# Mutating a minibinder against an HTH tetR-type domain-containing protein

Target, an HTH tetR-type domain-containing protein: MAESTKQHIIKTFLNLSQKKSPEKISVSAIMTASNMQRENFYYYFTDRECLIKDTLTYLLFDSFSHLLKNESLSKVNKRVLEMIKENRNFYTDLLSPRNEFSFKMTYCHTSVEVMHAYLLENFGAEISKEDLFAIKLYAYGQNSIMYEWLDAGAREPVDELVNLLDASLPARLQQYFKTNTRSITY

Starting minibinder: MKYTKNEKKVIKLLLKNLREAEDEFKEAVEDDSVSAKELAFYEELFTFRASTLESQLEYYKEKH

The predicted pose of the binder on its target:
């Protein structure tokens, strides 16, 4: 997929955030680093708050888009965790006391929506109440563990967390989602 | 552009979710008992539902 101008500005912003708080990065600095004139920012984003919200949306869907391209759940979970670890400064800013609750709940609900959409697209059947509940249980648990991991400094290796998440996938969902442990044959 | 049967089901799901989030946000705006944190959640969820639909439609355009 070709990179849009919005995506280019977002990626530039994330790169700058590697070294300083996102709140301290000016529109001018972002646009200079993007090789664009400052006024072009307002063509794509109403203000900095819109950039921050669109950056979060991009990070969430960049991570989950691979599930909808039929990559394994293990690979998708690995991408999610690596992306969060790589962009810790951005996520730490979002987890400030003012925004922490809304971000966590929004992430959970979006995770459920994407997993639900994956099942509809690839299996076509009406999702049972039991399937949807299992998706919610897994997604909420995964997201809570992710936040604990991030708060602790993201010290556990990503592959270790992925293995634990694979082992925790509810039995009824195993027919739908490919994981590393179920792909192994002897 | 033609959507497959399953893609149509996904679009219907995302549209339903977006309408529900919009309605919840509108109700929260008018409800004096809703805290600032709760209002921020409803707004963010509505924004994310809209972005999910937009991103998925763009993906289908590229896929086809």
């Amino acid at each position: 997929m070709a990179e849009s101008t919005k995506q280019h500005i977002i990626k530039t912003f994330l790169n700058l955030s590697q070294k300083k708080s996102p709140e301290k990065i000016s529109v001018s600095a972002i646009m200079t680093a993007s090789n664009m004139q400052r006024e072009n920012f307002y063509y794509y984003f109403t203000d900095r708050e819109c950039l921050i919200k669109d950056t979060l949306t991009y990070l969430l869907f960049d991570s989950f888009s691979h599930l909808l391209k039929n990559e394994s759940l293990s690979k998708v979970n690995k991408r999610v965790l690596e992306m969060i670890k790589e962009n810790r400064n951005f996520y730490t800013d979002l987890l400030s006391p003012r925004n922490e609750f809304s971000f966590k709940m929004t992430y959970c609900h979006t995770s459920v929506e994407v997993m639900h959409a994956y099942l509809l697209e690839n299996f076509g059947a009406e999702i049972s109440k039991e399937d949807l509940f299992a998706i919610k249980l897994y997604a909420y648990g995964q997201n809570s563990i992710m936040y604990e991991w991030l708060d602790a400094g993201a010290r556990e290796p990503v592959d270790e967390l992925v293995n634990l998440l694979d082992a925790s996938l509810p039995a009824r969902l195993q027919q739908y989602f490919k994981t590393n442990t179920r792909s192994i044959t002897y | 552009m033609k959507y497959t049967k399953n893609e149509k089901k996904v679009i219907k799901l995302l549209l339903k979710n977006l309408r529900e989030a919009e309605d919840e946000f509108k109700e929260a705006v008018e409800d004096d008992s809703v805290s600032a944190k709760e209002l921020a959640f409803y707004e963010e969820l509505f924004t994310f539902r809209a972005s999910t639909l937009e991103s998925q439609l763009e993906y289908y355009k590229e896929k086809h």

All structures and binding outcomes here were predicted by computation, and none was measured.

## 1. Phe48Met

Phe48Met, in the binder's second helix, was expected to help. Phenylalanine had rested against target Leu56, Thr57, Leu60 and Thr106; methionine traded Leu56 for Thr110, while binder Thr52 lost its hydrogen bond to target Glu113. A flexible, nonpolar side chain may have fitted this threonine-rich patch better than a rigid ring. The variant became the parent.

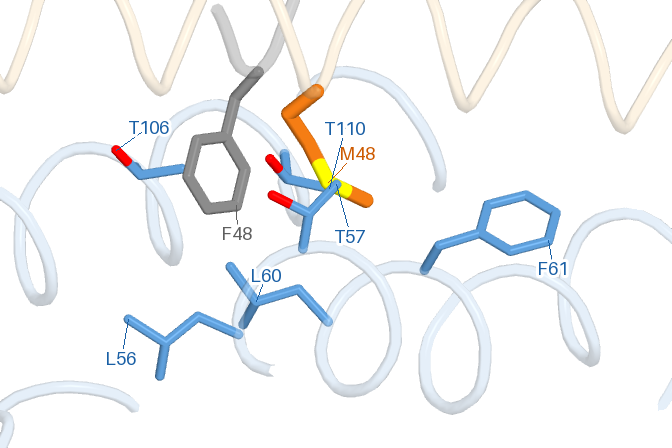
Phe48Met, with the old side chain in gray, the new one in orange, and target residues including Thr57, Leu60, Thr106 and Thr110 in blue. Only one of the repeated predictions is pictured each time, with dashes for its possible hydrogen bonds; a bond that most other predictions lack is treated as absent in the text.

## 2. Lys37Gln + Ser51Ala

Together, Lys37Gln + Ser51Ala in helix 2 were expected to help. Glutamine kept lysine's contact with target Phe101. Serine had only grazed target Thr57, whereas alanine met Phe61, and binder Glu58 gained a hydrogen bond to the backbone of target Met1. Less positive charge near target Arg98, or the added nonpolar contact, could have contributed. Both mutations were kept.

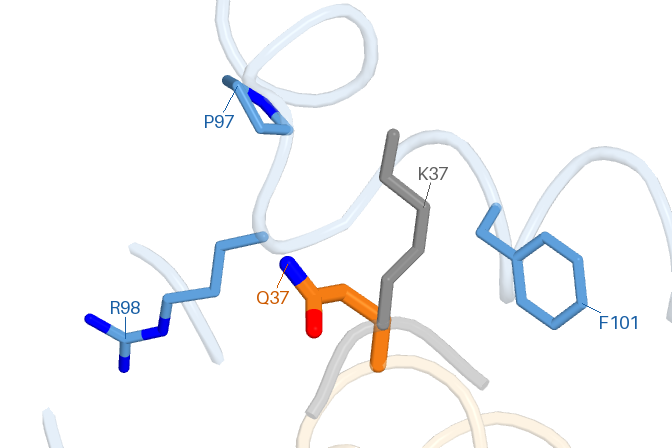
Lys37Gln beside target Pro97, Arg98 and Phe101.

## 3. Lys9Phe + Ala40Ser

Lys9Phe + Ala40Ser, in helices 1 and 2 respectively, was expected to hurt badly. The ring reached target Leu120 but could not replace lysine's hydrogen bond to the Gly124 backbone. Binder position 40 also lost its backbone hydrogen bond to target Ser102. Weakened anchoring at both ends of the interface was a plausible cause, and the parent stayed.

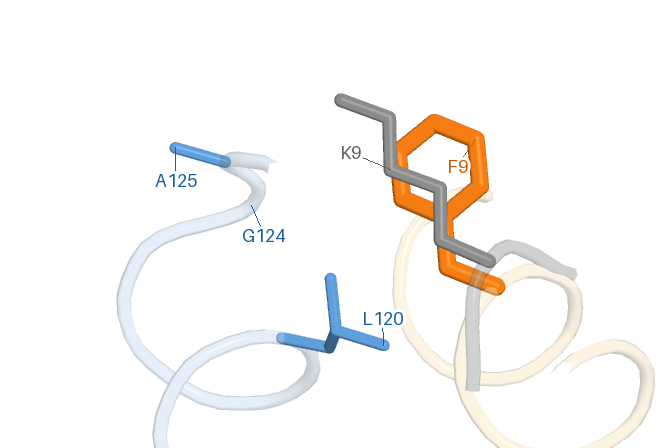
Lys9Phe near target Leu120, Gly124 and Ala125.

## 4. Lys9Phe + Glu44Phe

Lys9Phe + Glu44Phe was also expected to hurt greatly and was dropped. The bond to target Gly124 vanished again. In helix 2, Glu44 had formed a salt bridge with target Lys53 and hydrogen bonds with Thr57, Ser102 and Thr106; phenylalanine merely leaned on Thr57. Both positions appeared to need polar groups, though neither mutation was tested alone.

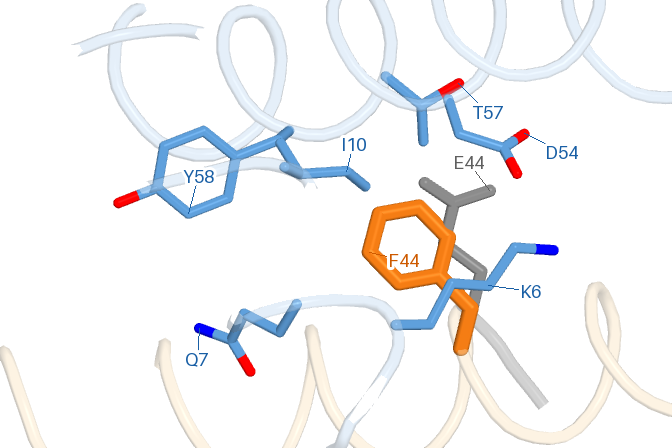
Glu44Phe near target Asp54, Thr57 and Tyr58, with the old binder laid onto the new pose.

## 5. Ala36Glu + Glu44Asp

The helix 2 pair Ala36Glu + Glu44Asp was expected to help and was carried forward. Alanine had lacked a steady partner, but Glu36 formed a salt bridge with target Arg98. The shorter Asp44 kept its links to target Lys53 and Ser102 while giving up hydrogen bonds to Thr57 and Thr106. Binder Phe41 gained contact with target Thr106, and binder Ala51 left target Phe61. The new charge pair may have outweighed the losses.

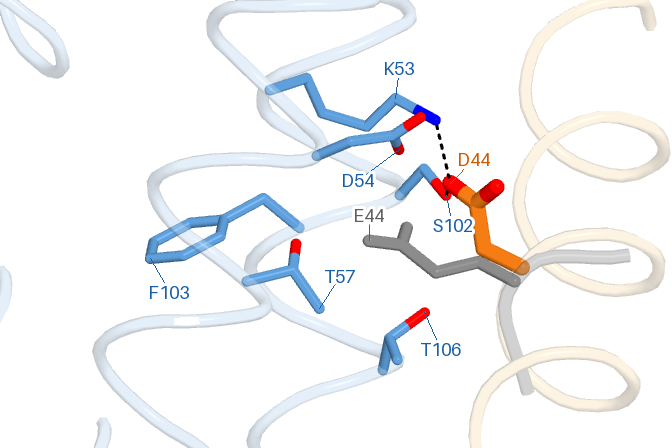
Glu44Asp among target Lys53, Asp54, Thr57, Ser102 and Thr106.

## 6. Glu36Leu + Tyr60Ser

Glu36Leu + Tyr60Ser, at opposite ends of helix 2, was expected to hurt. Leucine could not sustain the salt bridge to target Arg98, and serine lost the packing and hydrogen bond that tyrosine had made with target Glu121. Neither replacement found a steady partner, suggesting a need for charge at one site or reach at the other. The parent was retained.

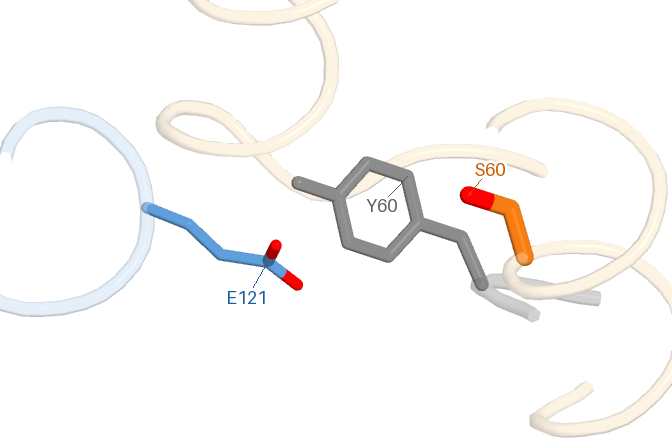
Tyr60Ser opposite target Glu121.

## 7. Phe41Tyr + Met48Asn

Phe41Tyr + Met48Asn, in helix 2, was rejected because it was expected to hurt severely. Phe41 had touched target Phe101, Ser102, Met105, Thr106 and His109; tyrosine kept only Met105 and His109, adding a hydrogen bond to the latter. Asn48 held target Thr106 but lost Phe61 and Thr110. Polar groups are costly to bury, which probably counted against them in this central patch.

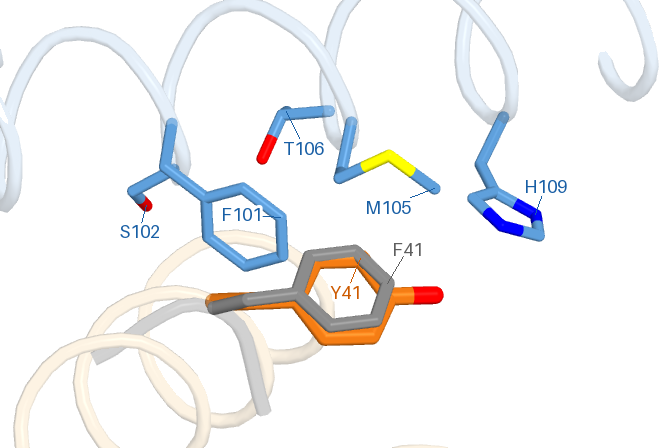
Phe41Tyr with target Phe101, Ser102, Met105, Thr106 and His109.

## 8. Gln56Gly + Glu58Val

Late in helix 2, Gln56Gly + Glu58Val was expected to hurt a great deal. Glutamine had lain against target Leu68 and hydrogen-bonded to Glu121, while glycine only skimmed Phe61. Binder position 58 had little target contact either way. Besides removing contacts, glycine may have loosened the helix, and valine is also a weak helix former. Neither was kept.

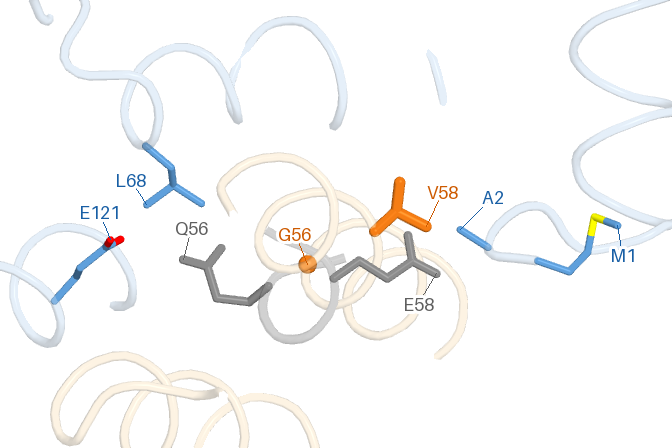
Gln56Gly + Glu58Val with target Met1, Ala2, Leu68 and Glu121.

## 9. Leu45Asn + Tyr59Asn

Placing two asparagines in helix 2, Leu45Asn + Tyr59Asn, was expected to hurt, so the parent stood. Position 45 remained in faint contact with target Thr106 and His109, but position 59 lost tyrosine's packing against target Lys69. The small amides presumably covered less nonpolar surface, and new hydrogen bonds from binder Arg49 and Thr52 did not compensate.

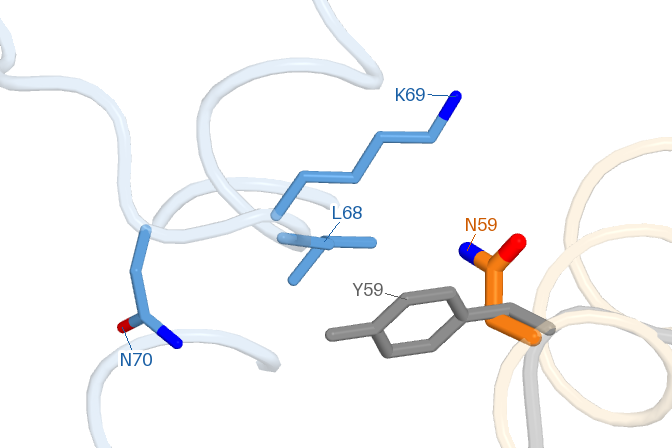
Tyr59Asn beside target Leu68, Lys69 and Asn70.

## 10. Glu58Met + Glu62Val

Near the end of helix 2, Glu58Met + Glu62Val was expected to help. Glu58 had just brushed target Met1, Glu62 had no steady partner, and neither replacement engaged the target. The contacts did not explain the gain, although shedding two negative charges might have mattered. This variant became the parent.

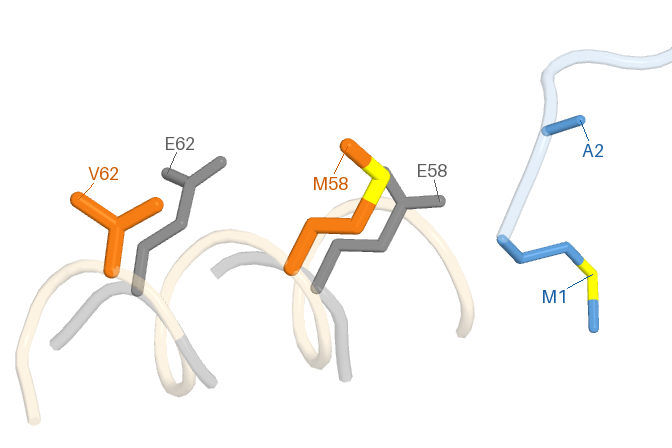
Glu58Met + Glu62Val with target Met1 and Ala2.

## 11. Asn6Lys + Tyr59Asp

Asn6Lys + Tyr59Asp was expected to hurt and was set aside. In helix 1, lysine lost asparagine's hydrogen bond to the backbone of target Glu121, and binder Lys9 let go of target Gly124. Asp59 scarcely reached target Lys69 despite their opposite charges. As with asparagine there, a short side chain seemed a poor substitute for the ring.

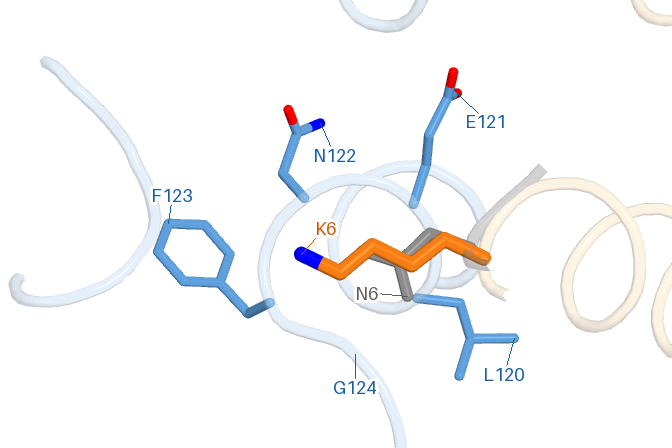
Asn6Lys along target Leu120 to Gly124.

## 12. Glu38Lys + Glu54Lys

Two charge reversals in helix 2, Glu38Lys + Glu54Lys, were expected to hurt sharply. Lys38 settled against target Phe101, which glutamate had only grazed, and position 54 lost its faint contact with target Met1 and Ala2. Binder Lys9, Asp44 and Thr52 each lost some packing. The shift in charge may have mattered more than these local changes. The parent was unchanged.

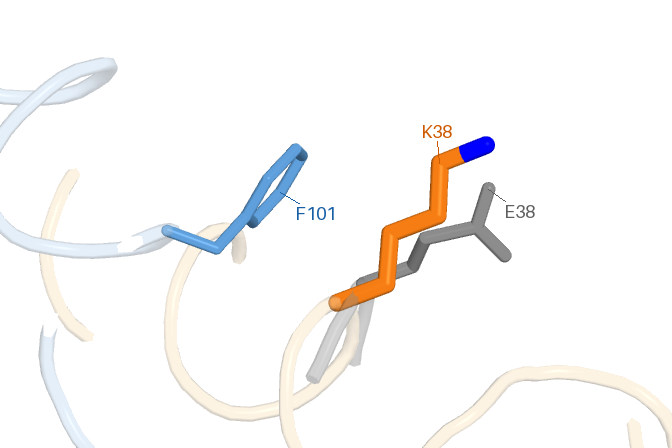
Glu38Lys from the paired variant, beside target Phe101.

## 13. Glu38Lys

On its own, Glu38Lys was still expected to hurt sharply, so the penalty did not require Glu54Lys. Lysine again met target Phe101, binder Leu45 gained packing with target His109, and binder Asp44 lost it with target Thr106. These modest shifts did not account for so large an effect; repulsion from target Arg98 was one possibility. Glu38 stayed.

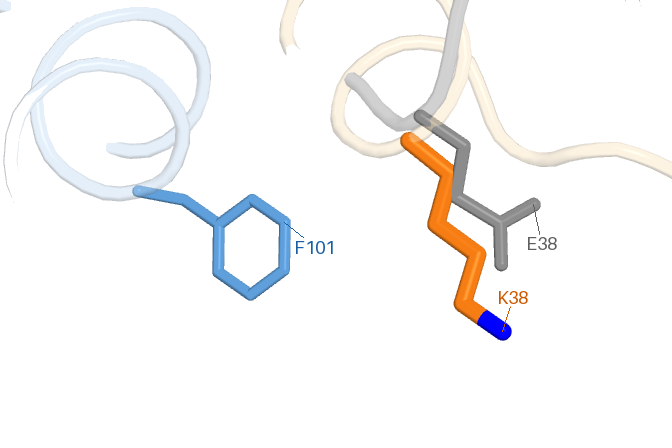
Glu38Lys alone, beside target Phe101.

## 14. Met48Glu

Midway along helix 2, Met48Glu was expected to hurt. Glutamate retained target Phe61 and Thr106 but lost methionine's contacts with Thr57 and Thr110. Because the two side chains are similar in length, the likely problem was placing a charge in a partly nonpolar site. Methionine was kept.

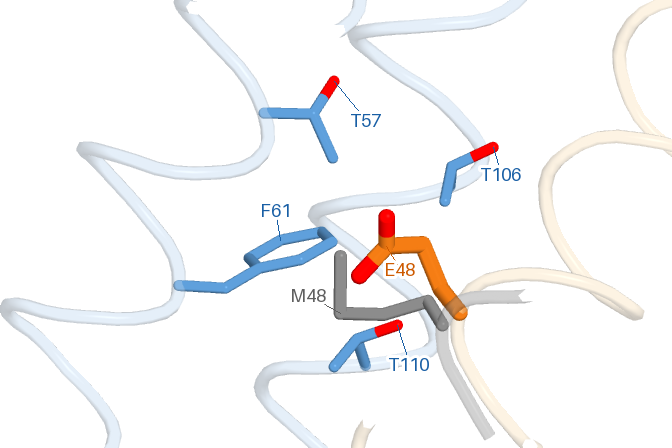
Met48Glu among target Thr57, Phe61, Thr106 and Thr110.

## 15. Ala40Pro + Asp44Glu

Ala40Pro + Asp44Glu was expected to hurt heavily and went no further. Position 40 lost its contact with target Arg98 and its backbone hydrogen bond to Ser102. Glu44 still bonded to target Ser102 but lacked the Lys53 salt bridge. Glutamate had made that bridge in earlier parents, so distortion of helix 2 by proline was the likelier cause.

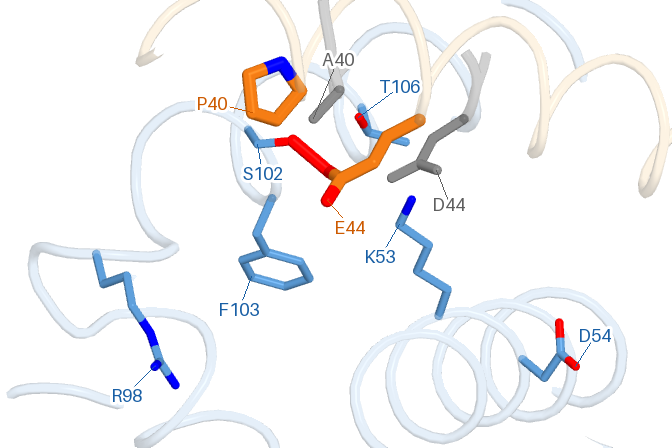
Ala40Pro + Asp44Glu near target Lys53, Arg98, Ser102 and Thr106.

## 16. Glu36Asp + Phe41Leu

Shrinking two helix 2 side chains with Glu36Asp + Phe41Leu was expected to hurt greatly. Aspartate kept the charge but lost target Arg98, apparently for lack of reach. Leucine held target Phe101 and Met105 while losing Ser102, Thr106 and His109. Size seemed to matter even within a chemical class, and the variant was discarded.

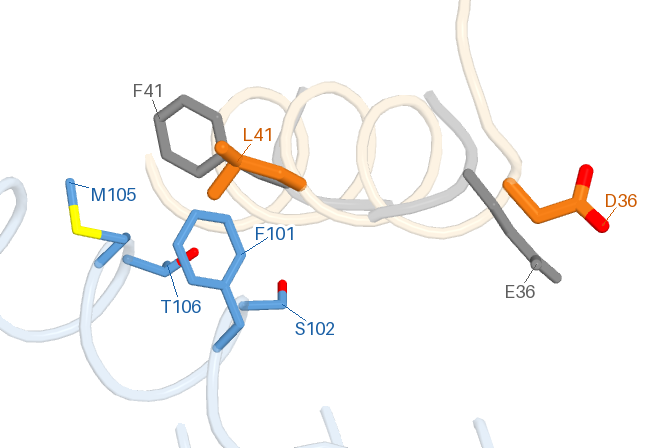
Glu36Asp + Phe41Leu with target Phe101, Ser102, Met105 and Thr106, with the old binder laid onto the new pose.

## Final design

Variant 10 was the best overall, carrying Ala36Glu + Lys37Gln + Glu44Asp + Phe48Met + Ser51Ala + Glu58Met + Glu62Val. It was predicted to be far better than the starting design, and its interface was modelled with confidence.

Final sequence: MKYTKNEKKVIKLLLKNLREAEDEFKEAVEDDSVSEQELAFYEDLFTMRAATLESQLMYYKVKH

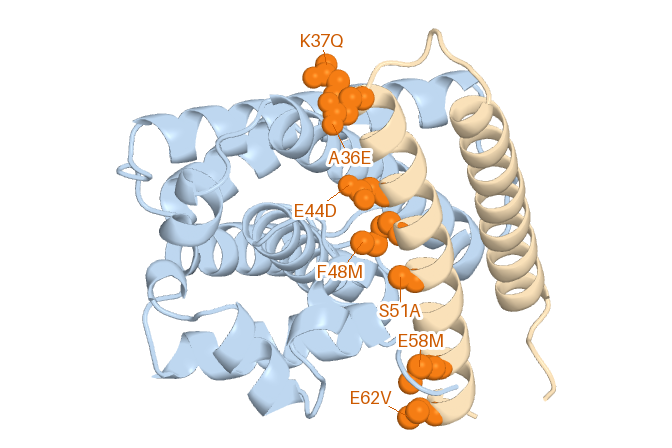
The final complex, with the target in pale blue, the binder in pale orange, and side chains that differ from the start as orange spheres.

## What the target wanted from a binder

The predictions favored a nonpolar center on binder helix 2: phenylalanine at 41, spanning target Phe101 to His109, and methionine at 48, against target Thr57, Phe61, Thr106 and Thr110. Beside it they favored acids that reached the target's basic residues, with glutamate at 36 for Arg98 and aspartate at 44 for Lys53. Glutamate also outperformed lysine at 38, despite making little contact.

At the other end, the favored designs kept binder Asn6 and Lys9 as hydrogen-bond donors to the target backbone, and the sizeable Gln56, Tyr59 and Tyr60 against target Leu68, Lys69 and Glu121, respectively. Binder Val10, Leu13 and Leu14 added packing, while Arg49 and Lys63 formed salt bridges with target Glu113 and Glu121, though these five positions were never varied.

The predictions argued against polar groups in the center, aromatic rings in place of polar anchors, shortened side chains that lost their partners, lysine at 38, and glycine or proline within helix 2. Only positions 38 and 48 were tested by single mutations, so the other preferences remained inferences from paired changes.